Student: The target is a DUF1858 domain-containing protein: MKITKDMTLGEVMEKYPETVYVFMKHGLRCFGCFIAMMETIEQGAKAHGIDLESLLKELNEVVEGKK

The starting nanobody, numbered sequentially like the target, is: QVQLVESGGGLVQAGDSLRLSCAASGRTSSRYNSGWFRQALGKEREFVAVIIWKNDNTYYTDSVKGRFTISRDNAKNTVYLQMNSLKPEDTAVYYCARWNFSRDSDTGELLFSEYWGQGTQVTVSS

This is the structural model for those sequences.
């Protein structure tokens, strides 16, 4: 699993630009909020009421493809 | 300094097509992801489409899949949104945006840049 709950939003989007679609789909729309970019995926999910397991599954599907 | 200007909006009927353009001026780079967002009256701004700078892969919100297509022309520094089979629920102000991440080579600090256009109105009547 390439993306884990303790990686920051900024690190993930920098390394895997395609993940921005997933974050936006789940309501993480904090462009212009660079403090949110320093949050971990777990922190961002909790702060915004997003289901962490669903978010991680979708993030990893985007970057890992079919396998 | 990058400025983004949307154009191509207007009033159309359900089933019609529109093509939005987002022209960039100033010093630009191909290392920007580009996207379209929309905001309907009384709602929060929502994601519509994105094109990834590395590989031109595209992603869409579910409600527009199969109807909308994002593309870009690097020679013109322009990103497009082709909107087909328009529905009244597509009525919104459409914004284009570009963003990138980079690392400061000395500190390793993550740097984020973003730019937004002023928006163009799309109204789809039934």
């Amino acid at each position: 699993m390439k993306i884990t709950k303790d990686m920051t939003l900024g690190e993930v989007m920098e390394k895997y630009p395609e993940t921005v679609y997933v974050f936006m789909k789940h309501g993480l729309r904090c462009f212009g909020c660079f403090i949110a970019m320093m949050e971990t995926i777990e922190q961002g999910a909790k702060a915004h009421g997003i289901d962490l397991e669903s978010l991680l599954k979708e993030l990893n599907e985007v970057v890992e493809g079919k396998k | 300094q990058v400025q983004l200007v949307e154009s191509g909006g207007g009033l159309v009927q359900a089933g019609d097509s529109l093509r939005l353009s987002c022209a960039a001026s100033g010093r630009t780079s191909s290392r920007y992801n580009s996207g379209w967002f929309r905001q309907a009256l009384g709602k929060e701004r929502e994601f519509v489409a994105v094109i990834i700078w590395k590989n031109d892969n595209t992603y869409y919100t579910d409600s527009v899949k199969g109807r909308f297509t994002i593309s870009r022309d690097n020679a013109k520094n322009t990103v497009y949104l082709q909107m087909n089979s328009l529905k009244p629920e597509d009525t919104a102000v459409y914004y284009c945006a570009r963003w990138n991440f980079s690392r400061d080579s000395d500190t390793g600090e993550l740097l984020f840049s973003e730019y937004w256009g002023q928006g163009t109105q799309v109204t789809v009547s039934s």

Tutor: All structures and outcomes here come from computation, not from experiment.

Student: Are the binder substitutions lysine 54 to isoleucine, phenylalanine 101 to lysine and arginine 103 to lysine a gain or a loss for binding?

Tutor: A predicted loss. Originally, Phe101 in CDR3 rests against target Gly10, Met13, Glu14 and Met37, Arg103 forms a salt bridge with that glutamate, and Lys54 has no steady partner. The variant cannot be placed reliably, though a charge may suit the methionine patch poorly.

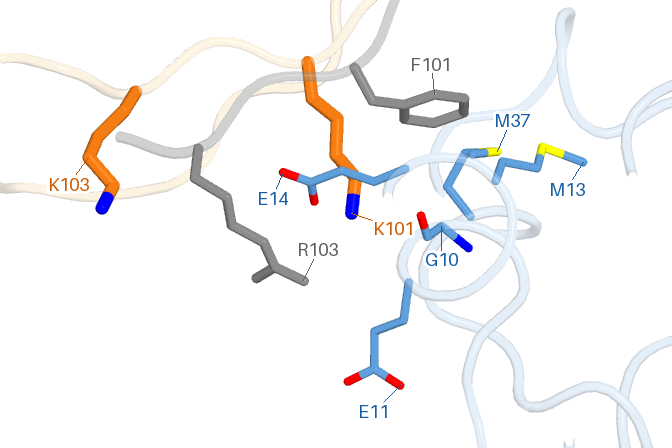
Phenylalanine 101 to lysine and arginine 103 to lysine, old side chains gray and new orange, with target Met13, Glu14 and Met37 in blue. Dashes in these pictures mark polar contacts in a single prediction; the discussion ignores those that don't recur across predictions.

Student: Would asparagine 33 to methionine with tyrosine 59 to tryptophan be worth keeping?

Tutor: No, predicted binding declines, so the starting design remains the current lead. Its Asn33 grazes target Pro17, and its Tyr59 lies against target Glu18 and Tyr21. Larger side chains might crowd these sites, but no dependable structure emerges.

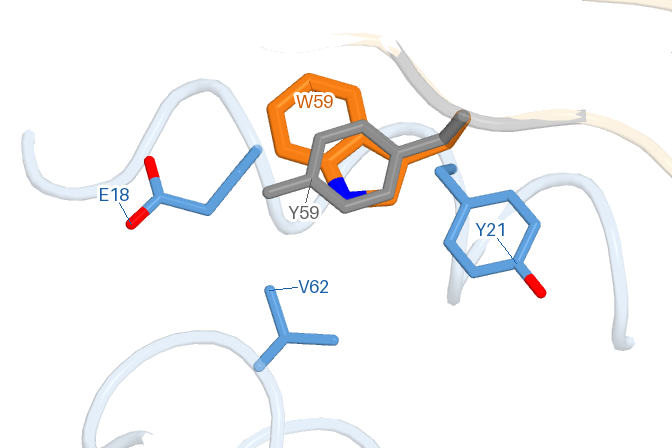
Tyrosine 59 to tryptophan, overlaid on the earlier pose, with target Glu18 and Tyr21.

Student: What is expected from arginine 31 to serine, tyrosine 59 to aspartate and phenylalanine 101 to valine?

Tutor: Probably improved binding, and this becomes the current lead. The binder shifts, and Asp59 in CDR2 hydrogen-bonds to target Tyr21 and pairs with target Lys67, perhaps outweighing repulsion from target Glu58. Val101 keeps only target Met13, and position 31 has no steady contact either way. No substitution can take sole credit.

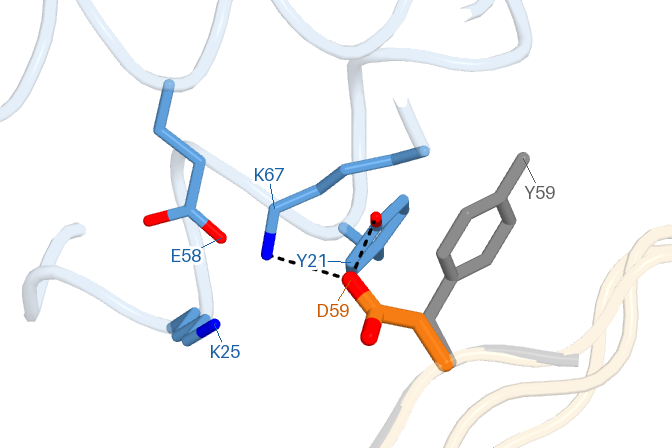
Tyrosine 59 to aspartate, the old binder overlaid on the new pose, with target Tyr21, Glu58 and Lys67.

Student: Is arginine 103 to glycine a gain or a loss?

Tutor: A loss, by the prediction. The salt bridge to target Glu14 dwindles to a faint touch, and binder Phe112 loses target Val20. This lone substitution suggests that the arginine's charge and reach matter.

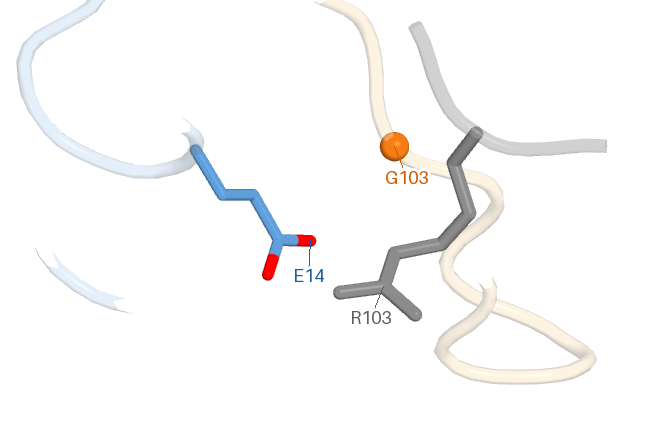
Arginine 103 to glycine, with target Glu14.

Student: Would you keep valine 50 to threonine, arginine 103 to tyrosine and phenylalanine 112 to leucine?

Tutor: No, modelled binding declines. Thr50 still meets target Tyr21, while Tyr103 touches target Glu14 without pairing charges. The smaller Leu112 retains target Phe31 but loses Val20 and Met24, so thinner hydrophobic cover may contribute, although binder Trp116 picks up that methionine.

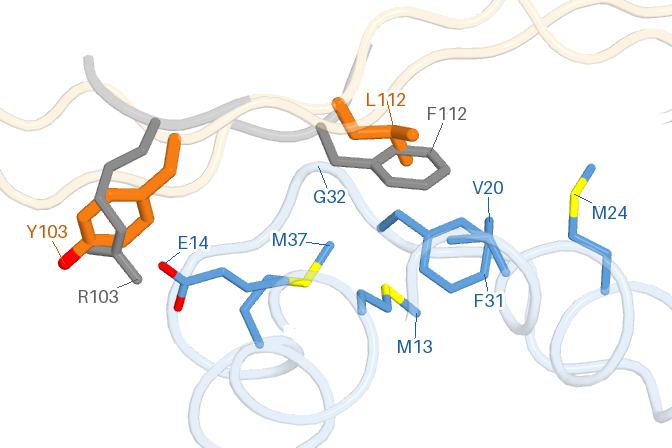
Phenylalanine 112 to leucine and arginine 103 to tyrosine, with target Glu14, Val20, Met24 and Phe31.

Student: What is the expected outcome of asparagine 33 to glutamine?

Tutor: Probably improved binding, and it joins the current lead. One carbon longer, this CDR1 side chain apparently gains enough reach to hydrogen-bond to the backbone of target Pro17, which asparagine only brushes. Binder Asn57 also gains a hydrogen bond to the backbone of target Lys67.

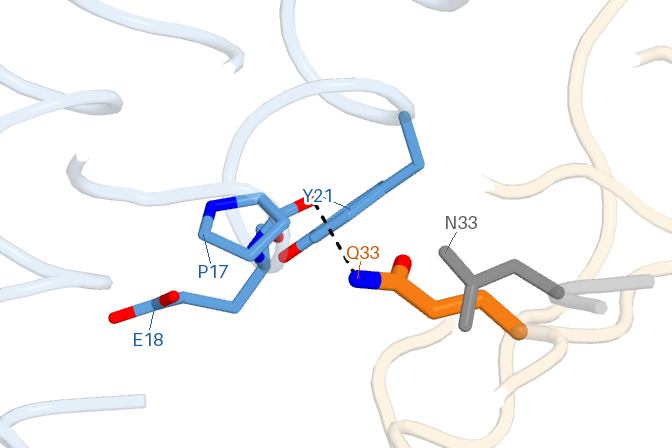
Asparagine 33 to glutamine, with target Pro17, Glu18 and Tyr21.

Student: Do tryptophan 99 to threonine, arginine 103 to glycine and leucine 110 to alanine make a gain or a loss?

Tutor: A large predicted loss. In the current lead, Trp99 covers target Val20, Tyr21 and Met24, and Leu110 meets target Gly10, Glu14 and Met37. Shrinking both while removing Arg103's salt bridge plausibly strips much of CDR3's grip, though the variant's placement is uncertain.

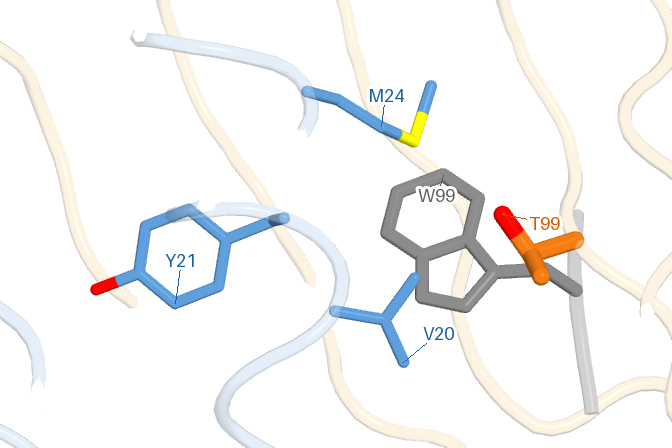
Tryptophan 99 to threonine, with target Val20, Tyr21 and Met24.

Student: Are valine 50 to isoleucine, isoleucine 52 to phenylalanine and arginine 103 to tyrosine worth adopting?

Tutor: No, predicted binding falls sharply. Ile50 keeps target Tyr21, and Phe52 reaches that ring as well as target Glu18, but Tyr103 has no steady partner. Extra packing seemingly cannot replace the salt bridge to target Glu14.

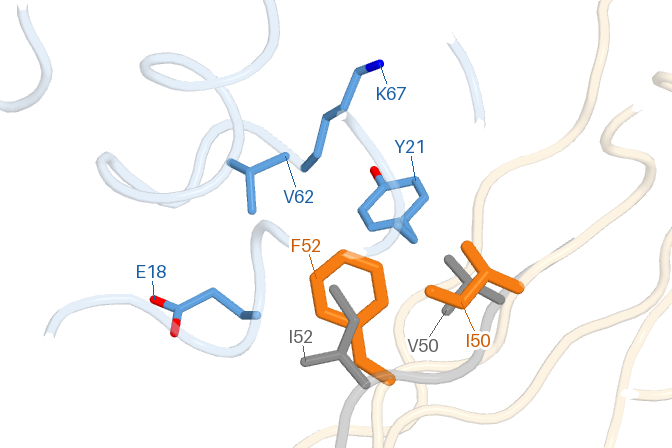
Isoleucine 52 to phenylalanine and valine 50 to isoleucine, with target Glu18 and Tyr21.

Student: What should I expect from valine 101 to phenylalanine with leucine 110 to glutamate?

Tutor: Probably diminished binding, as modelled. Phe101 regains target Glu14 and Met37, but Glu110 gives up leucine's packing and puts a negative charge near that same glutamate. Repulsion is a plausible cause.

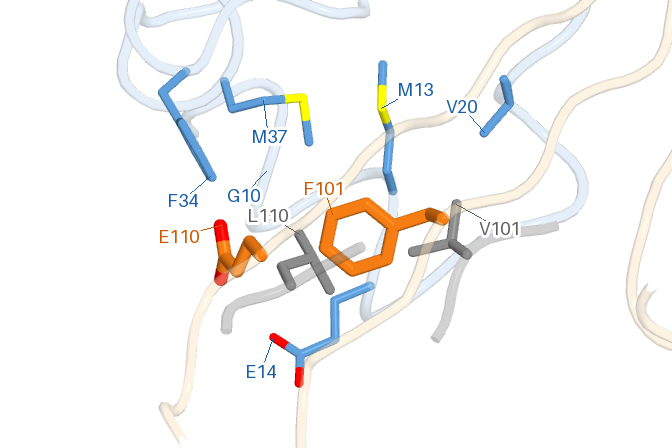
Valine 101 to phenylalanine and leucine 110 to glutamate, with target Met13, Glu14 and Met37.

Student: Is aspartate 59 to glutamate a gain or a loss, in your view?

Tutor: Seemingly a loss in predicted binding. Glu59 still touches target Tyr21 but loses the hydrogen bond to it and the salt bridge to target Lys67. Binder Asn57's bond to that lysine's backbone goes too. With charge unchanged, side-chain length appears to matter.

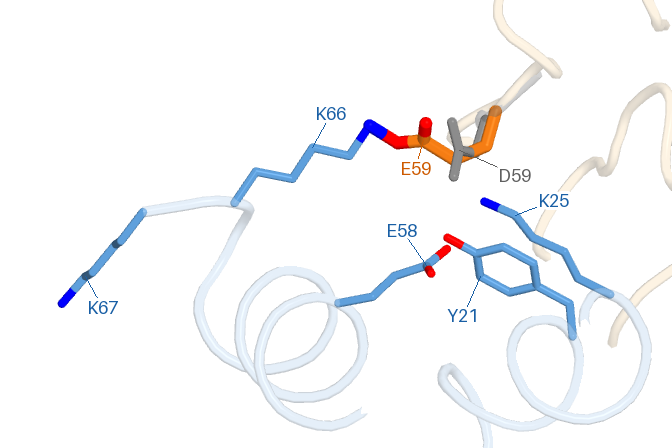
Aspartate 59 to glutamate, with target Tyr21, Lys25 and Lys67.

Student: Would glutamine 33 to threonine, lysine 54 to asparagine and aspartate 59 to glutamate be worth keeping?

Tutor: No, computed binding declines steeply. Lys54 has no steady contact to lose, but Gln33 bonds to target Pro17, and Asp59 to target Tyr21 and Lys67. Disturbing both may be the cost, though there is no trustworthy pose to confirm it.

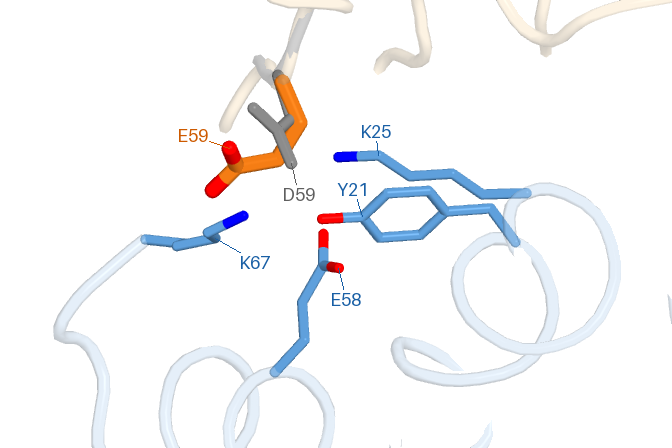
Aspartate 59 to glutamate, overlaid on the earlier pose, with target Tyr21 and Lys67.

Student: What is expected of isoleucine 52 to valine with phenylalanine 112 to arginine?

Tutor: Probably much diminished binding. The shorter Val52 loses target Glu18. Arg112 keeps target Phe31, reaches Met37 and hydrogen-bonds to the Gly32 backbone, but leaves Val20, while binder Leu110 loses target Met37. A charged group may be a poor replacement for a ring on this greasy surface.

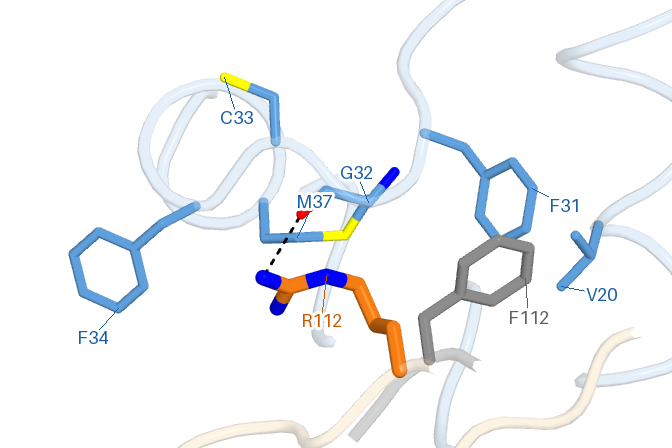
Phenylalanine 112 to arginine, with target Val20, Phe31, Gly32 and Met37.

Student: Is tryptophan 99 to isoleucine with arginine 103 to asparagine a gain or a loss?

Tutor: A large modelled loss. Isoleucine offers target Val20, Tyr21 and Met24 less surface than tryptophan, and neutral asparagine cannot form the salt bridge with target Glu14. That explanation is an inference, since the variant has no reliable placement.

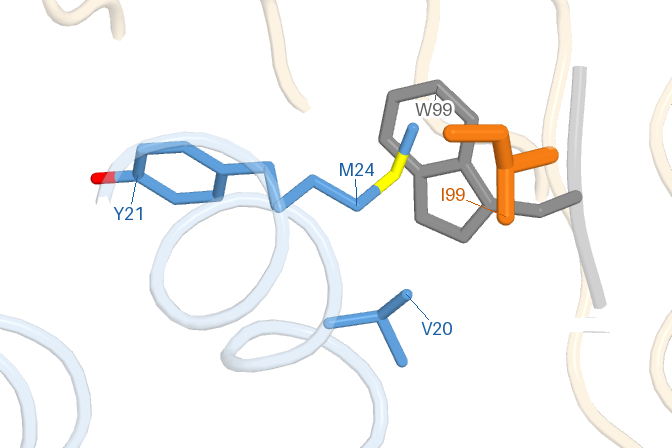
Tryptophan 99 to isoleucine, with target Val20, Tyr21 and Met24.

Student: Would you adopt aspartate 59 to glutamine with arginine 103 to leucine?

Tutor: No, predicted binding drops heavily. The charges that pair with target Lys67 and Glu14 both disappear, which may loosen CDR2 and CDR3 together. How this variant would sit is unclear.

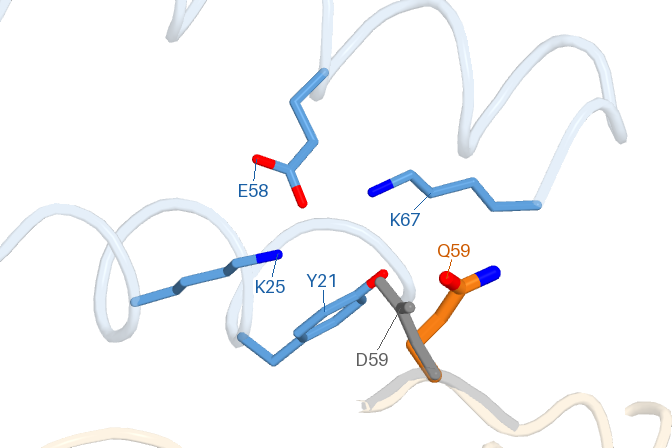
Aspartate 59 to glutamine, overlaid on the earlier pose, with target Tyr21 and Lys67.

Student: What is the expected outcome of serine 29 to aspartate with tryptophan 53 to alanine?

Tutor: Probably improved binding, and both enter the current lead. Neither position steadily touches the target, before or after. Neighbouring binder Ile52 gains target Tyr21, while Gln33 loses its bond to target Pro17. CDR2 may settle differently, but the contacts do not clearly explain the gain.

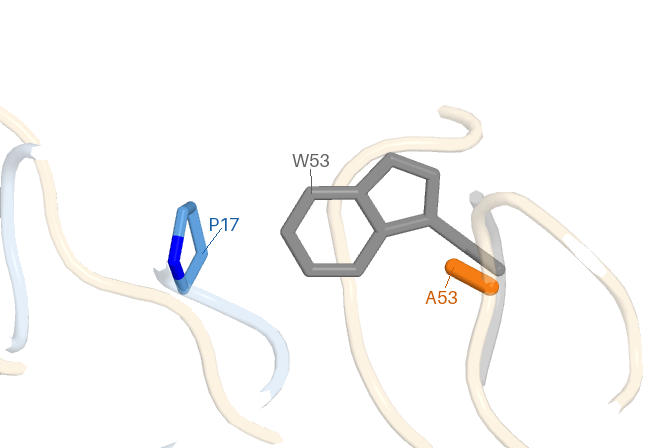
Tryptophan 53 to alanine, with target Pro17.

Student: Does aspartate 59 to tyrosine with glutamate 114 to phenylalanine bring a gain or a loss?

Tutor: A large computed loss. Unlike the glutamate, Phe114 lies against target Phe31, Gly32 and Met37. However, the binder shifts, and Tyr59 trades the hydrogen bond to target Tyr21 and salt bridges, now to both Lys25 and Lys67, for packing alone. That may outweigh the added contact.

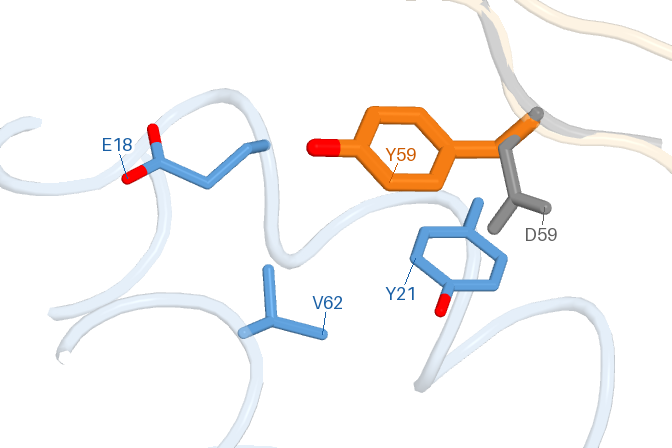
Aspartate 59 to tyrosine, the old binder overlaid on the new pose, with target Glu18 and Tyr21.

Student: Is valine 50 to isoleucine with aspartate 59 to glutamate worth keeping?

Tutor: No, modelled binding declines greatly. Both positions still touch target Tyr21, but the pose moves and Asp59's hydrogen bond and salt bridges vanish. Two conservative lengthenings may be more than this site accommodates.

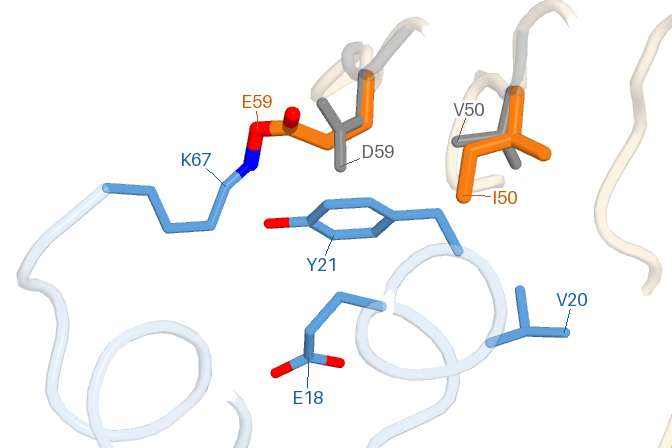
Aspartate 59 to glutamate and valine 50 to isoleucine, the old binder overlaid on the new pose, with target Tyr21 and Lys67.

Student: What is expected from aspartate 59 to tyrosine with valine 101 to phenylalanine?

Tutor: Probably far weaker binding. Phe101 adds target Glu14 and Met37, and Tyr59 lies against target Glu18 and Tyr21, but the binder shifts and Asp59's polar links are lost. Again, added packing does not seem to compensate.

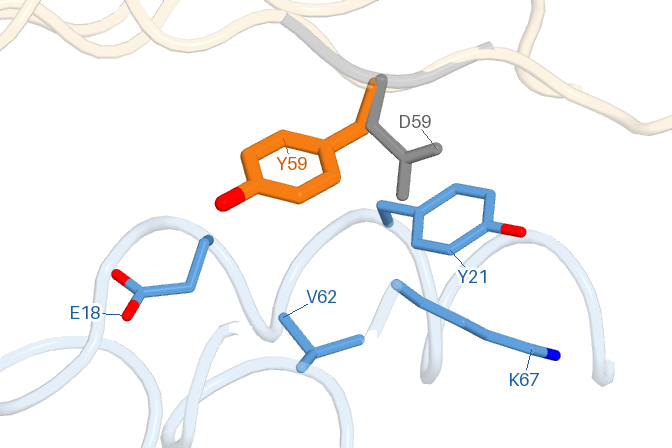
Aspartate 59 to tyrosine, the old binder overlaid on the new pose, with target Glu18, Tyr21 and Lys67.

Student: Which design is best overall?

Tutor: The lead from round fifteen, carrying Asp29, Ser31, Gln33, Ala53, Asp59 and Val101. It is predicted to bind far better than the start, with moderate confidence in its interface: QVQLVESGGGLVQAGDSLRLSCAASGRTDSSYQSGWFRQALGKEREFVAVIIAKNDNTDYTDSVKGRFTISRDNAKNTVYLQMNSLKPEDTAVYYCARWNVSRDSDTGELLFSEYWGQGTQVTVSS

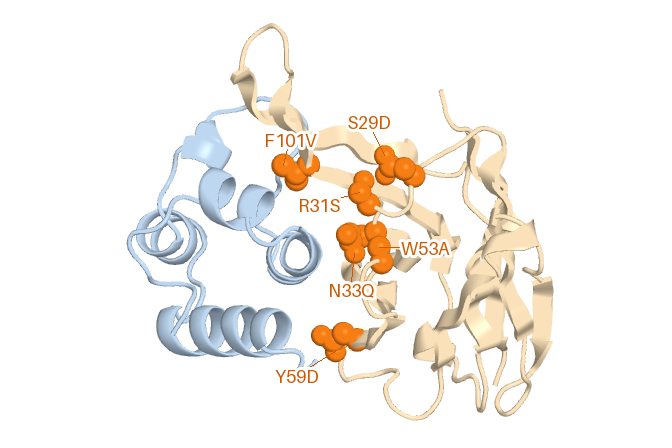
The final complex, target pale blue and binder pale orange, with side chains that differ from the start as orange spheres.

Student: What does this target want from a binder?

Tutor: The predictions favor a hydrophobic centre flanked by charge pairs. Aromatic Trp99 and Phe112 together cover target Val20, Tyr21, Met24 and Phe31, supported by binder Phe37, Phe47, Val50 and Ile52. Aliphatic Val101 and Leu110 meet target Met13 and Met37, respectively.

Around that centre, they favor a short acid at binder position 59 for target Tyr21, Lys25 and Lys67, and arginine at 103 for target Glu14. Binder Lys54 also pairs with target Glu18 in the final model. Glutamine at 33 helps when introduced, although its hydrogen bond does not persist.

They disfavor lengthening Asp59 or removing Arg103's side chain, each seen in isolation. Less certainly, because other substitutions accompany them, they disfavor neutralizing position 59, shrinking Trp99, and placing charges at binder positions 101, 110 or 112.